The target is an Asp23/Gls24 family envelope stress response protein from Bacillota.

Target sequence: MAEYKQYITQIQENGSVMISEDVVATIVAHALSEVEGVGSLGIKPGVSIADFANKKNWGKGLKILIAEDNTLTIECGIMVCYGYSVVDVAKDVQAAVTASVESITGTKVESVSVNVCGIVHK

Starting nanobody, numbered sequentially along the chain: DVQLVESGGGLVQPGGSLRLSCAASGFTFSAFNMGWFRQAPGKEREFIGAIYYDGRSTYYAVSEKGRFTISRDNSKNTLYLQMNSLRPEDTAVYYCAAGAVGSLRDFTESFVDYWGQGTLVTVSS

A model of the two together, with the target as the first chain:
């Protein structure tokens, strides 16, 4: 097949469950939006959860790789609110994304890379 | 296969101390906020306290402040509860819990992703 949507594929007793990269992207977007000090998703202010998670926009702040062993590598961009520690917010993002994706999908997150793309004023 | 396994429960006399452990496996322990709940016979499960994913802060239910101390060791994938000055009212099944919420004040049952099986603590003379 020339073009595929990536899936987490889990073999179960009654068949299989396939979780698309779009679902993973939505989980990531929501997790980012819940972290204190994250002022915007992606590379510029005002990006909605839906726009951030949309694959046509991934080159602007989201990259998801689902390996054959179902492990996930996630790269995401954020803008940090003025007055917050950039490093602390980035670490909180890494934890929130890892925990949310693992708990919802049941799959291992190998790494989360956070790109801090700027600062958002009030 | 996610597992949270509590240990260290047992019979203890009033005024005594007990340390509970919760061994975690099957998930990235260091990315989760962790907490302790308990359920006394005939009562609803109640929140005791929680600790941030990196251990930098804790939050306790007002009634438990000062007697119980929560800690974690991310190198051992283990959560701890130190309980001092135990009373018969502390008799309950104690549960380890893992959640991904950002604020420890929001660590409620509805936001818990994984539960342990519980360990029984009996405080009796």
């Amino acid at each position: 097949m020339a073009e595929y949507k990536q899936y987490i594929t889990q073999i179960q007793e009654n068949g299989s469950v396939m979780i698309s990269e779009d679902v993973v992207a939505t989980i990531v977007a929501h997790a980012l939006s819940e972290v204190e000090g994250v002022g915007s998703l992606g590379i510029k202010p005002g990006v909605s959860i839906a726009d951030f998670a949309n694959k046509k926009n991934w080159g602007k702040g989201l990259k998801i790789l689902i390996a054959e062993d179902n492990t996930l590598t996630i790269e995401c961009g954020i803008m940090v609110c003025y007055g917050y520690s950039v490093v602390d917010v980035a670490k909180d993002v890494q934890a929130a994304v890892t925990a949310s994706v693992e708990s919802i999908t049941g799959t291992k997150v190998e790494s989360v890379s956070v790109n801090v793309c700027g600062i958002v004023h009030k | 296969d996610v597992q949270l396994v509590e240990s260290g429960g047992g019979l203890v006399q009033p005024g005594g101390s007990l340390r509970l452990s919760c061994a975690a496996s099957g998930f990235t322990f260091s990315a989760f906020n962790m907490g302790w709940f308990r359920q006394a016979p005939g009562k609803e499960r109640e929140f005791i306290g929680a600790i941030y994913y990196d251990g930098r802060s804790t939050y306790y239910a007002v009634s438990e402040k000062g007697r119980f101390t929560i800690s974690r060791d991310n190198s051992k994938n283990t959560l701890y509860l130190q309980m001092n000055s135990l009373r018969p009212e502390d008799t309950a099944v104690y549960y380890c819990a893992a959640g991904a919420v950002g604020s420890l004040r929001d660590f409620t049952e509805s936001f818990v992703d994984y539960w342990g099986q519980g360990t029984l603590v009996t405080v009796s003379s």

All structures and effects on binding described here come from computational prediction, not from laboratory measurement.

## Mutant 1: G102P

By the model's reckoning, the G102P mutant is a far weaker binder than the starting nanobody. G102, in the binder's CDR3, has no consistent contact with the target, and with proline there the model cannot place the binder reliably. Proline restricts the backbone where glycine leaves it free, so the loop may lose a shape it needs in this sequence. The starting nanobody remains the working design.

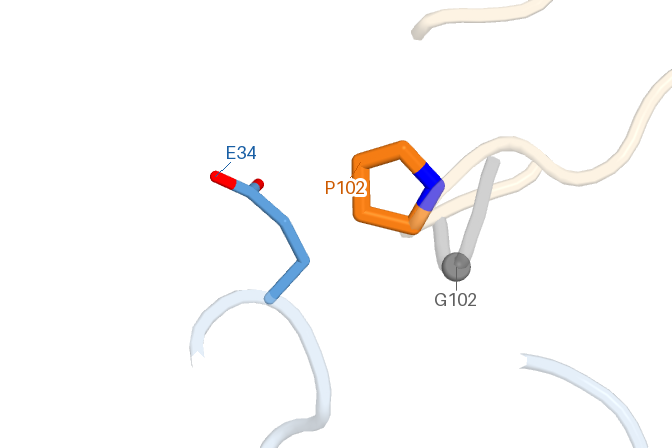
G102P is laid onto the earlier design's pose near target E34, with the old side chain gray, the new one orange and target residues blue. In every panel, a dashed line is a polar contact in that particular model; the text counts only contacts that most of the models share.

## Mutant 2: F27N

Introducing F27N into the binder sharply decreases its predicted affinity. F27, in CDR1, only grazes target E102, and the mutant has no dependable bound position. So slight a contact hardly explains the loss. The phenyl ring may instead support the fold of CDR1, a role that a small polar asparagine would fill poorly.

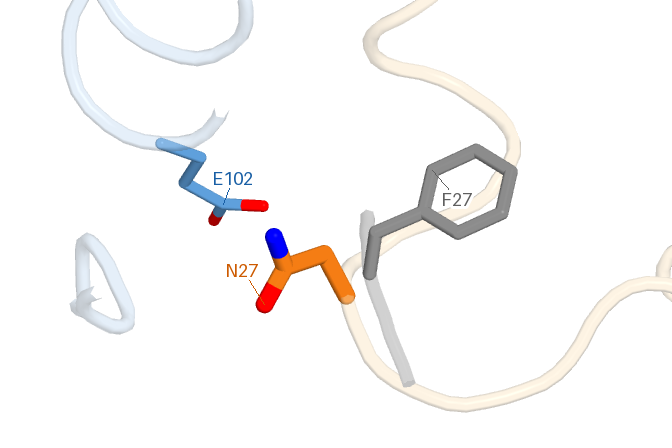
F27N is laid onto the earlier design's pose beside target E102.

## Mutant 3: Y53R

Once Y53R is introduced, the modelled interaction weakens greatly. Y53, in CDR2, hydrogen bonds to both the side chain and the backbone of target D92 and rests against D92 and A95. With arginine, no binding arrangement is predicted with confidence. Arginine could in principle pair with aspartate, but charge alone apparently cannot replace the fit of a ring against this helix.

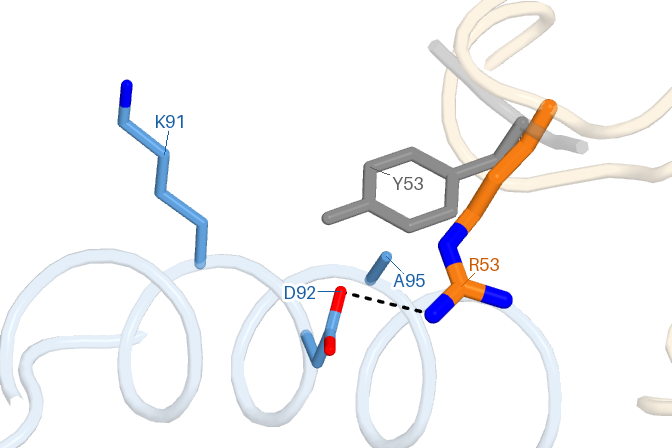
Y53R is shown with target K91, D92 and A95.

## Mutant 4: R56N

The R56N mutant shows much poorer predicted binding. R56, also in CDR2, forms a salt bridge with target D92, and without it the binder's placement becomes uncertain. Asparagine is neutral and shorter, so it probably offers neither the charge nor the reach that this pairing requires.

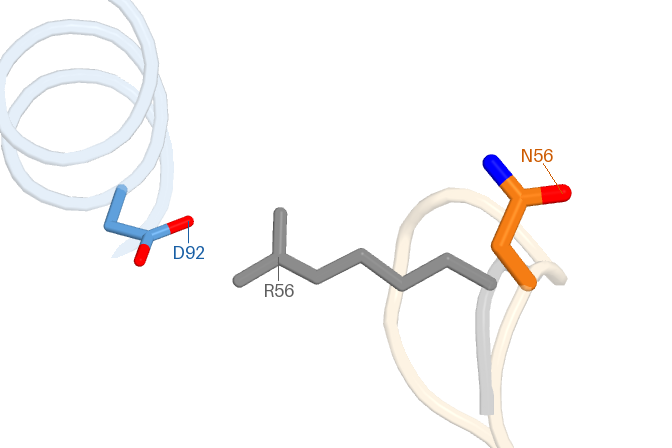
R56N is laid onto the earlier design's pose beside target D92.

## Mutant 5: A31N

A31N seems, in the prediction, to diminish affinity severely. The binder's A31, in CDR1, sets its methyl group against target A95 and T98, whereas the mutant yields no trustworthy complex. A larger, polar amide plausibly crowds this close approach to the helix.

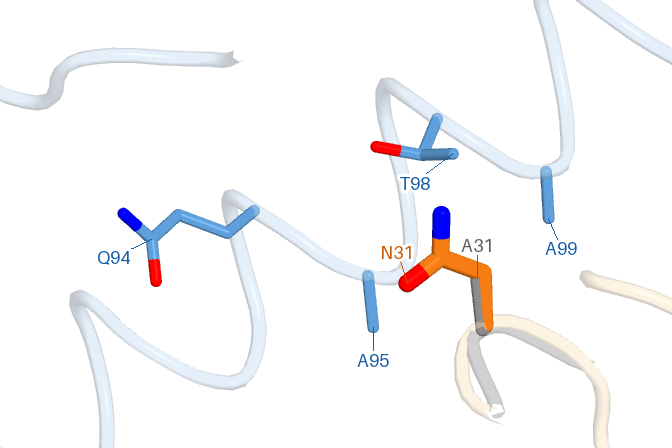
Binder edit A31N is laid onto the earlier design's pose among target Q94, A95, T98 and A99.

## Mutant 6: Y52K

Where Y52K is made, the binder's computed affinity climbs. Y52, in CDR2, only brushes target D92, and K52 holds no persistent contact. The interface shifts in CDR3 instead: binder V101 now lies against target A95 and A96, while binder A100 loses its contact with target A99. A positive charge near the acidic D92 may help, as may the altered packing, but the contacts do not settle the cause. Y52K enters the working design.

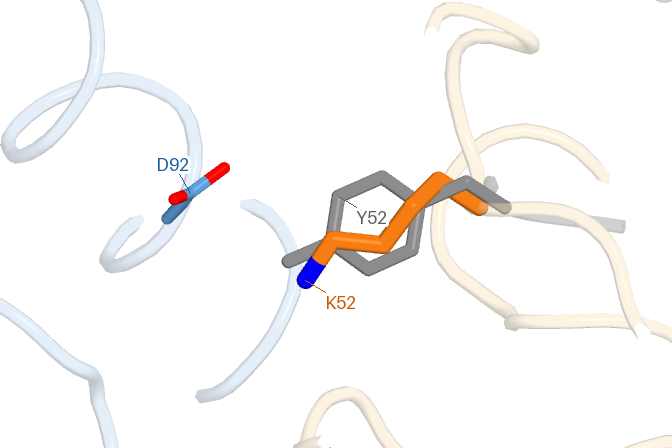
Y52K is shown with target D92.

## Mutant 7: F27R

The model rates the F27R mutant a much weaker binder than the working design, which now carries K52. The marginal contact between F27 and target E102 gives way to an uncertain complex, even though arginine is opposite in charge to that glutamate. Two quite different polar replacements thus fare alike, which is consistent with a structural role for the hydrophobic ring.

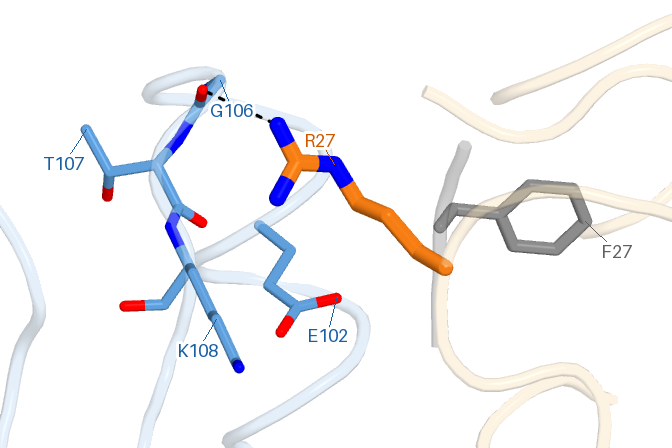
F27R is shown with target E102, G106, T107 and K108.

## Mutant 8: A31Y

Introducing A31Y greatly lowers the binder's expected affinity. In the working design, binder A31 touches target A95, T98 and A99; tyrosine keeps A95 and T98 but not A99. Nearby, binder T28 loses its packing against target T98 and its backbone hydrogen bond to E102, and binder V101 leaves target A95.

A new salt bridge from K52 to target D92, and contacts from binder A100 to target A99 and S100, do not compensate. Together with A31N, this suggests that position 31 must stay small for CDR1 to sit close to the helix.

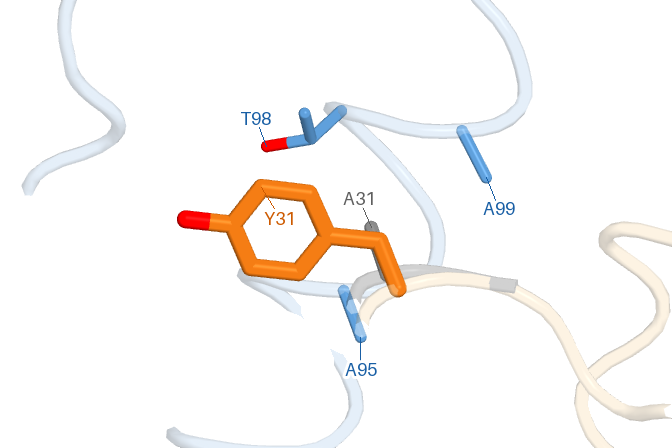
Binder edit A31Y is shown with target A95, T98 and A99.

## Mutant 9: F111R

Once F111R is introduced, the predicted interaction strengthens. F111, in CDR3, makes no lasting contact with the target, whereas R111 forms a salt bridge with target E34. The long, positively charged side chain probably helps by reaching an acidic group that phenylalanine leaves unused. F111R joins Y52K in the working design.

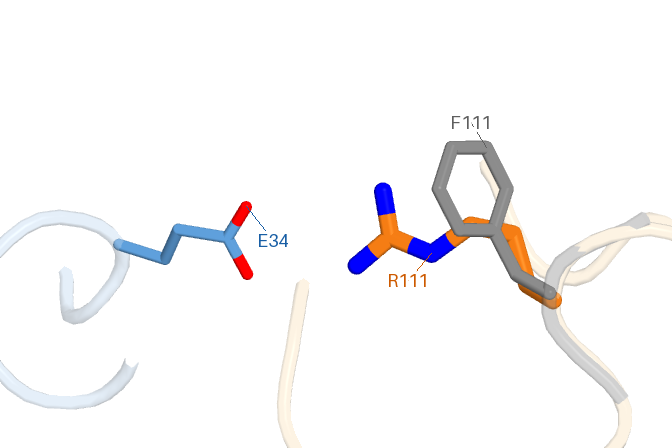
F111R is shown with target E34.

## Mutant 10: V101L

The V101L mutant shows essentially unchanged binding in the model. In the current working design, V101 of CDR3 no longer holds a consistent contact. The longer leucine reaches the target's A31 and E34, but this added packing brings no evident benefit, and valine is retained.

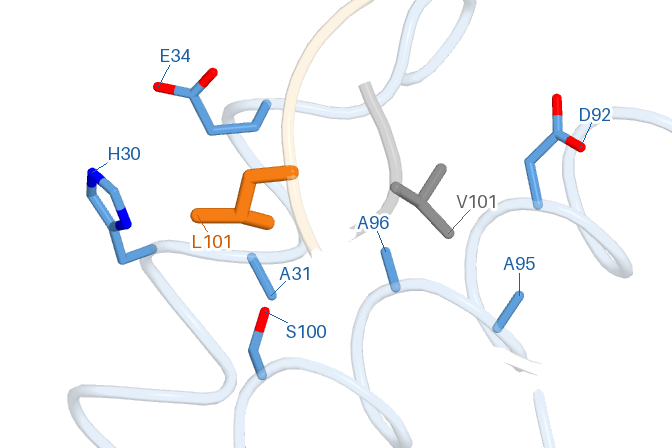
V101L is shown with target residues including H30, A31, E34, A95 and A96.

## Mutant 11: G102P

G102P, now made alongside K52 and R111, seems to enhance predicted affinity. Glycine still has no regular partner, while proline lays its ring against target E34 and V35. The same edit is strongly unfavorable in the starting nanobody, so its effect depends on the surrounding sequence.

One possibility is that the salt bridge from R111 to target E34 positions CDR3 so that a rigid proline fits. However, no mutant separates the influence of R111 on this edit from that of K52. G102P is carried forward.

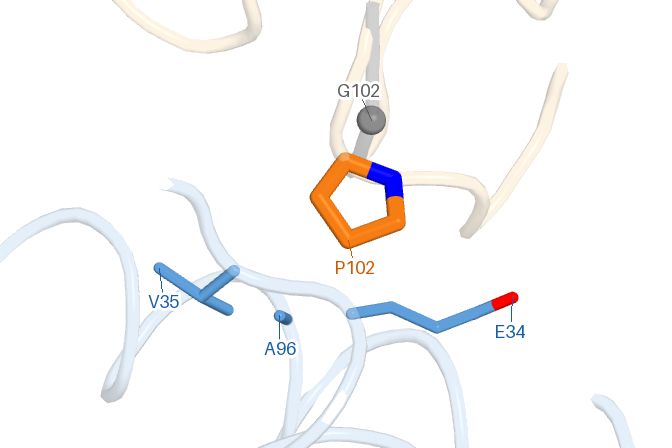
G102P is shown with target E34, V35 and A96.

## Mutant 12: Y53H

Where Y53H is made, computed affinity is roughly preserved. Histidine keeps a hydrogen bond to target D92 and lies against K91 and A95, but lacks tyrosine's hydrogen bonds to the backbone of K91 and D92. Elsewhere, binder K52 gains a salt bridge with target D92, binder A31 meets target A99, and binder R56 meets target D88.

These gains may offset the lost bonds. The contrast with Y53R suggests that a ring able to hydrogen bond suits this site, although the two edits are made in different backgrounds. The working design keeps Y53.

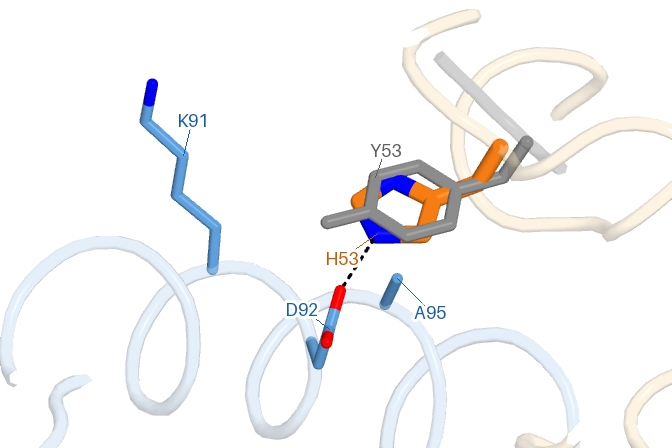
Y53H is shown with target K91, D92 and A95.

## Mutant 13: D113E

By the model's estimate, the D113E mutant is about as good a binder as the working design. Either acidic residue at this CDR3 position rests against target S103, although with glutamate binder A100 loses its contact with target S100. The extra methylene appears to be tolerated without adding anything, so D113 stays.

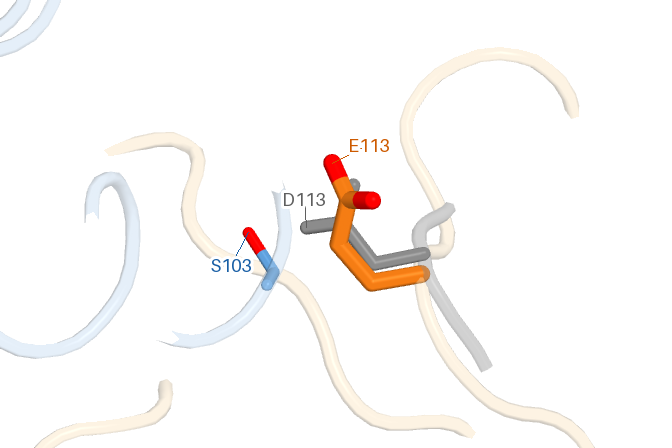
D113E is shown with target S103.

## Mutant 14: F32Y

Introducing F32Y leaves predicted affinity about the same. F32, in CDR1, sits against target A99 and S103. Tyrosine keeps these contacts, touches target E102, and hydrogen bonds to E102 and the backbone of A99; binder K52 also gains a salt bridge with target D92. The new polar bonds may only repay the cost of removing water from the groups involved. The edit is not adopted.

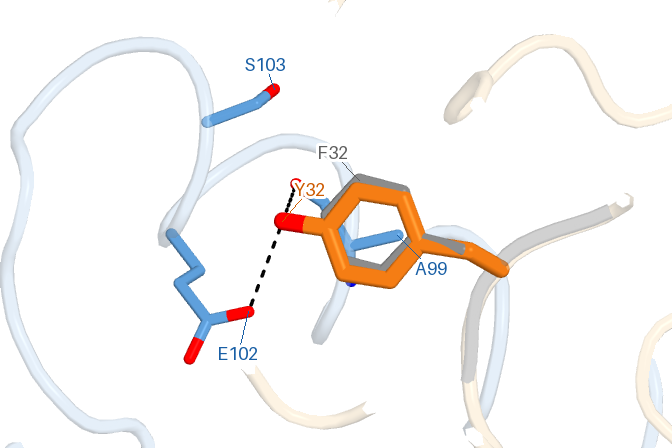
F32Y is shown with target A99, E102 and S103.

## Mutant 15: R105N

Once R105N is introduced, the modelled interaction persists largely unaltered. R105, in CDR3, makes only glancing contact with target E36, and asparagine has no stable partner. Unlike R56, this arginine forms no salt bridge to the target, which probably explains why the same substitution is tolerated here. R105 is retained.

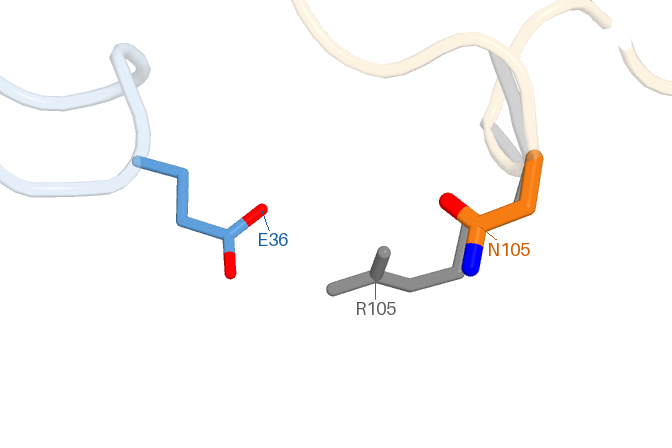
R105N is shown with target E36.

## Final design and target preferences

The best design overall is Y52K/G102P/F111R, which is predicted to bind far better than the starting nanobody.

Final sequence: DVQLVESGGGLVQPGGSLRLSCAASGFTFSAFNMGWFRQAPGKEREFIGAIKYDGRSTYYAVSEKGRFTISRDNSKNTLYLQMNSLRPEDTAVYYCAAGAVPSLRDFTESRVDYWGQGTLVTVSS

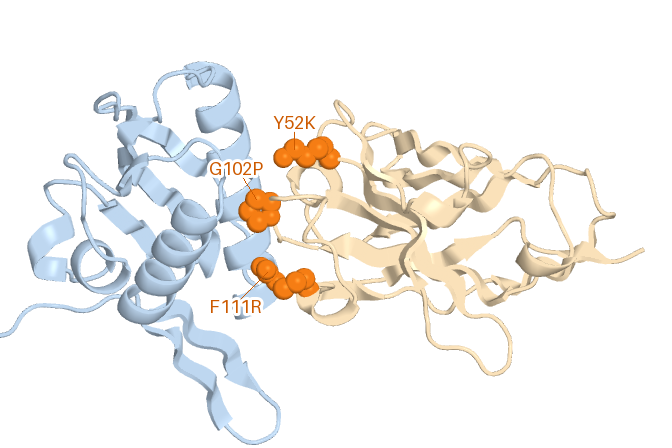
The whole final complex is shown with the target pale blue, the binder pale orange and the side chains changed by Y52K/G102P/F111R as orange spheres.

The predictions favor a binder that fits closely along the target's helical surface from K91 to S103 and supplies partners for its acidic residues. In CDR2, this means a hydrogen-bonding ring at 53, tyrosine or histidine, and arginine at 56, both engaging target D92; lysine is preferred to tyrosine at 52. In CDR1, T28 hydrogen bonds to target E102, a small alanine at 31 fits against T98, and phenylalanine or tyrosine at 32 covers A99 and S103.

In CDR3, A100 lies against target A99 and S100, and D113 and Y114 against target S103. The model favors extending this interface to target E34 and V35 with arginine at 111 and proline at 102, though the proline's benefit is seen only with K52 and R111 already present.

The predictions disfavor polar replacements for binder F27, larger side chains at 31, arginine at 53 and loss of the salt bridge from 56. Extra contacts alone, as with V101L and F32Y, do not ensure higher predicted affinity.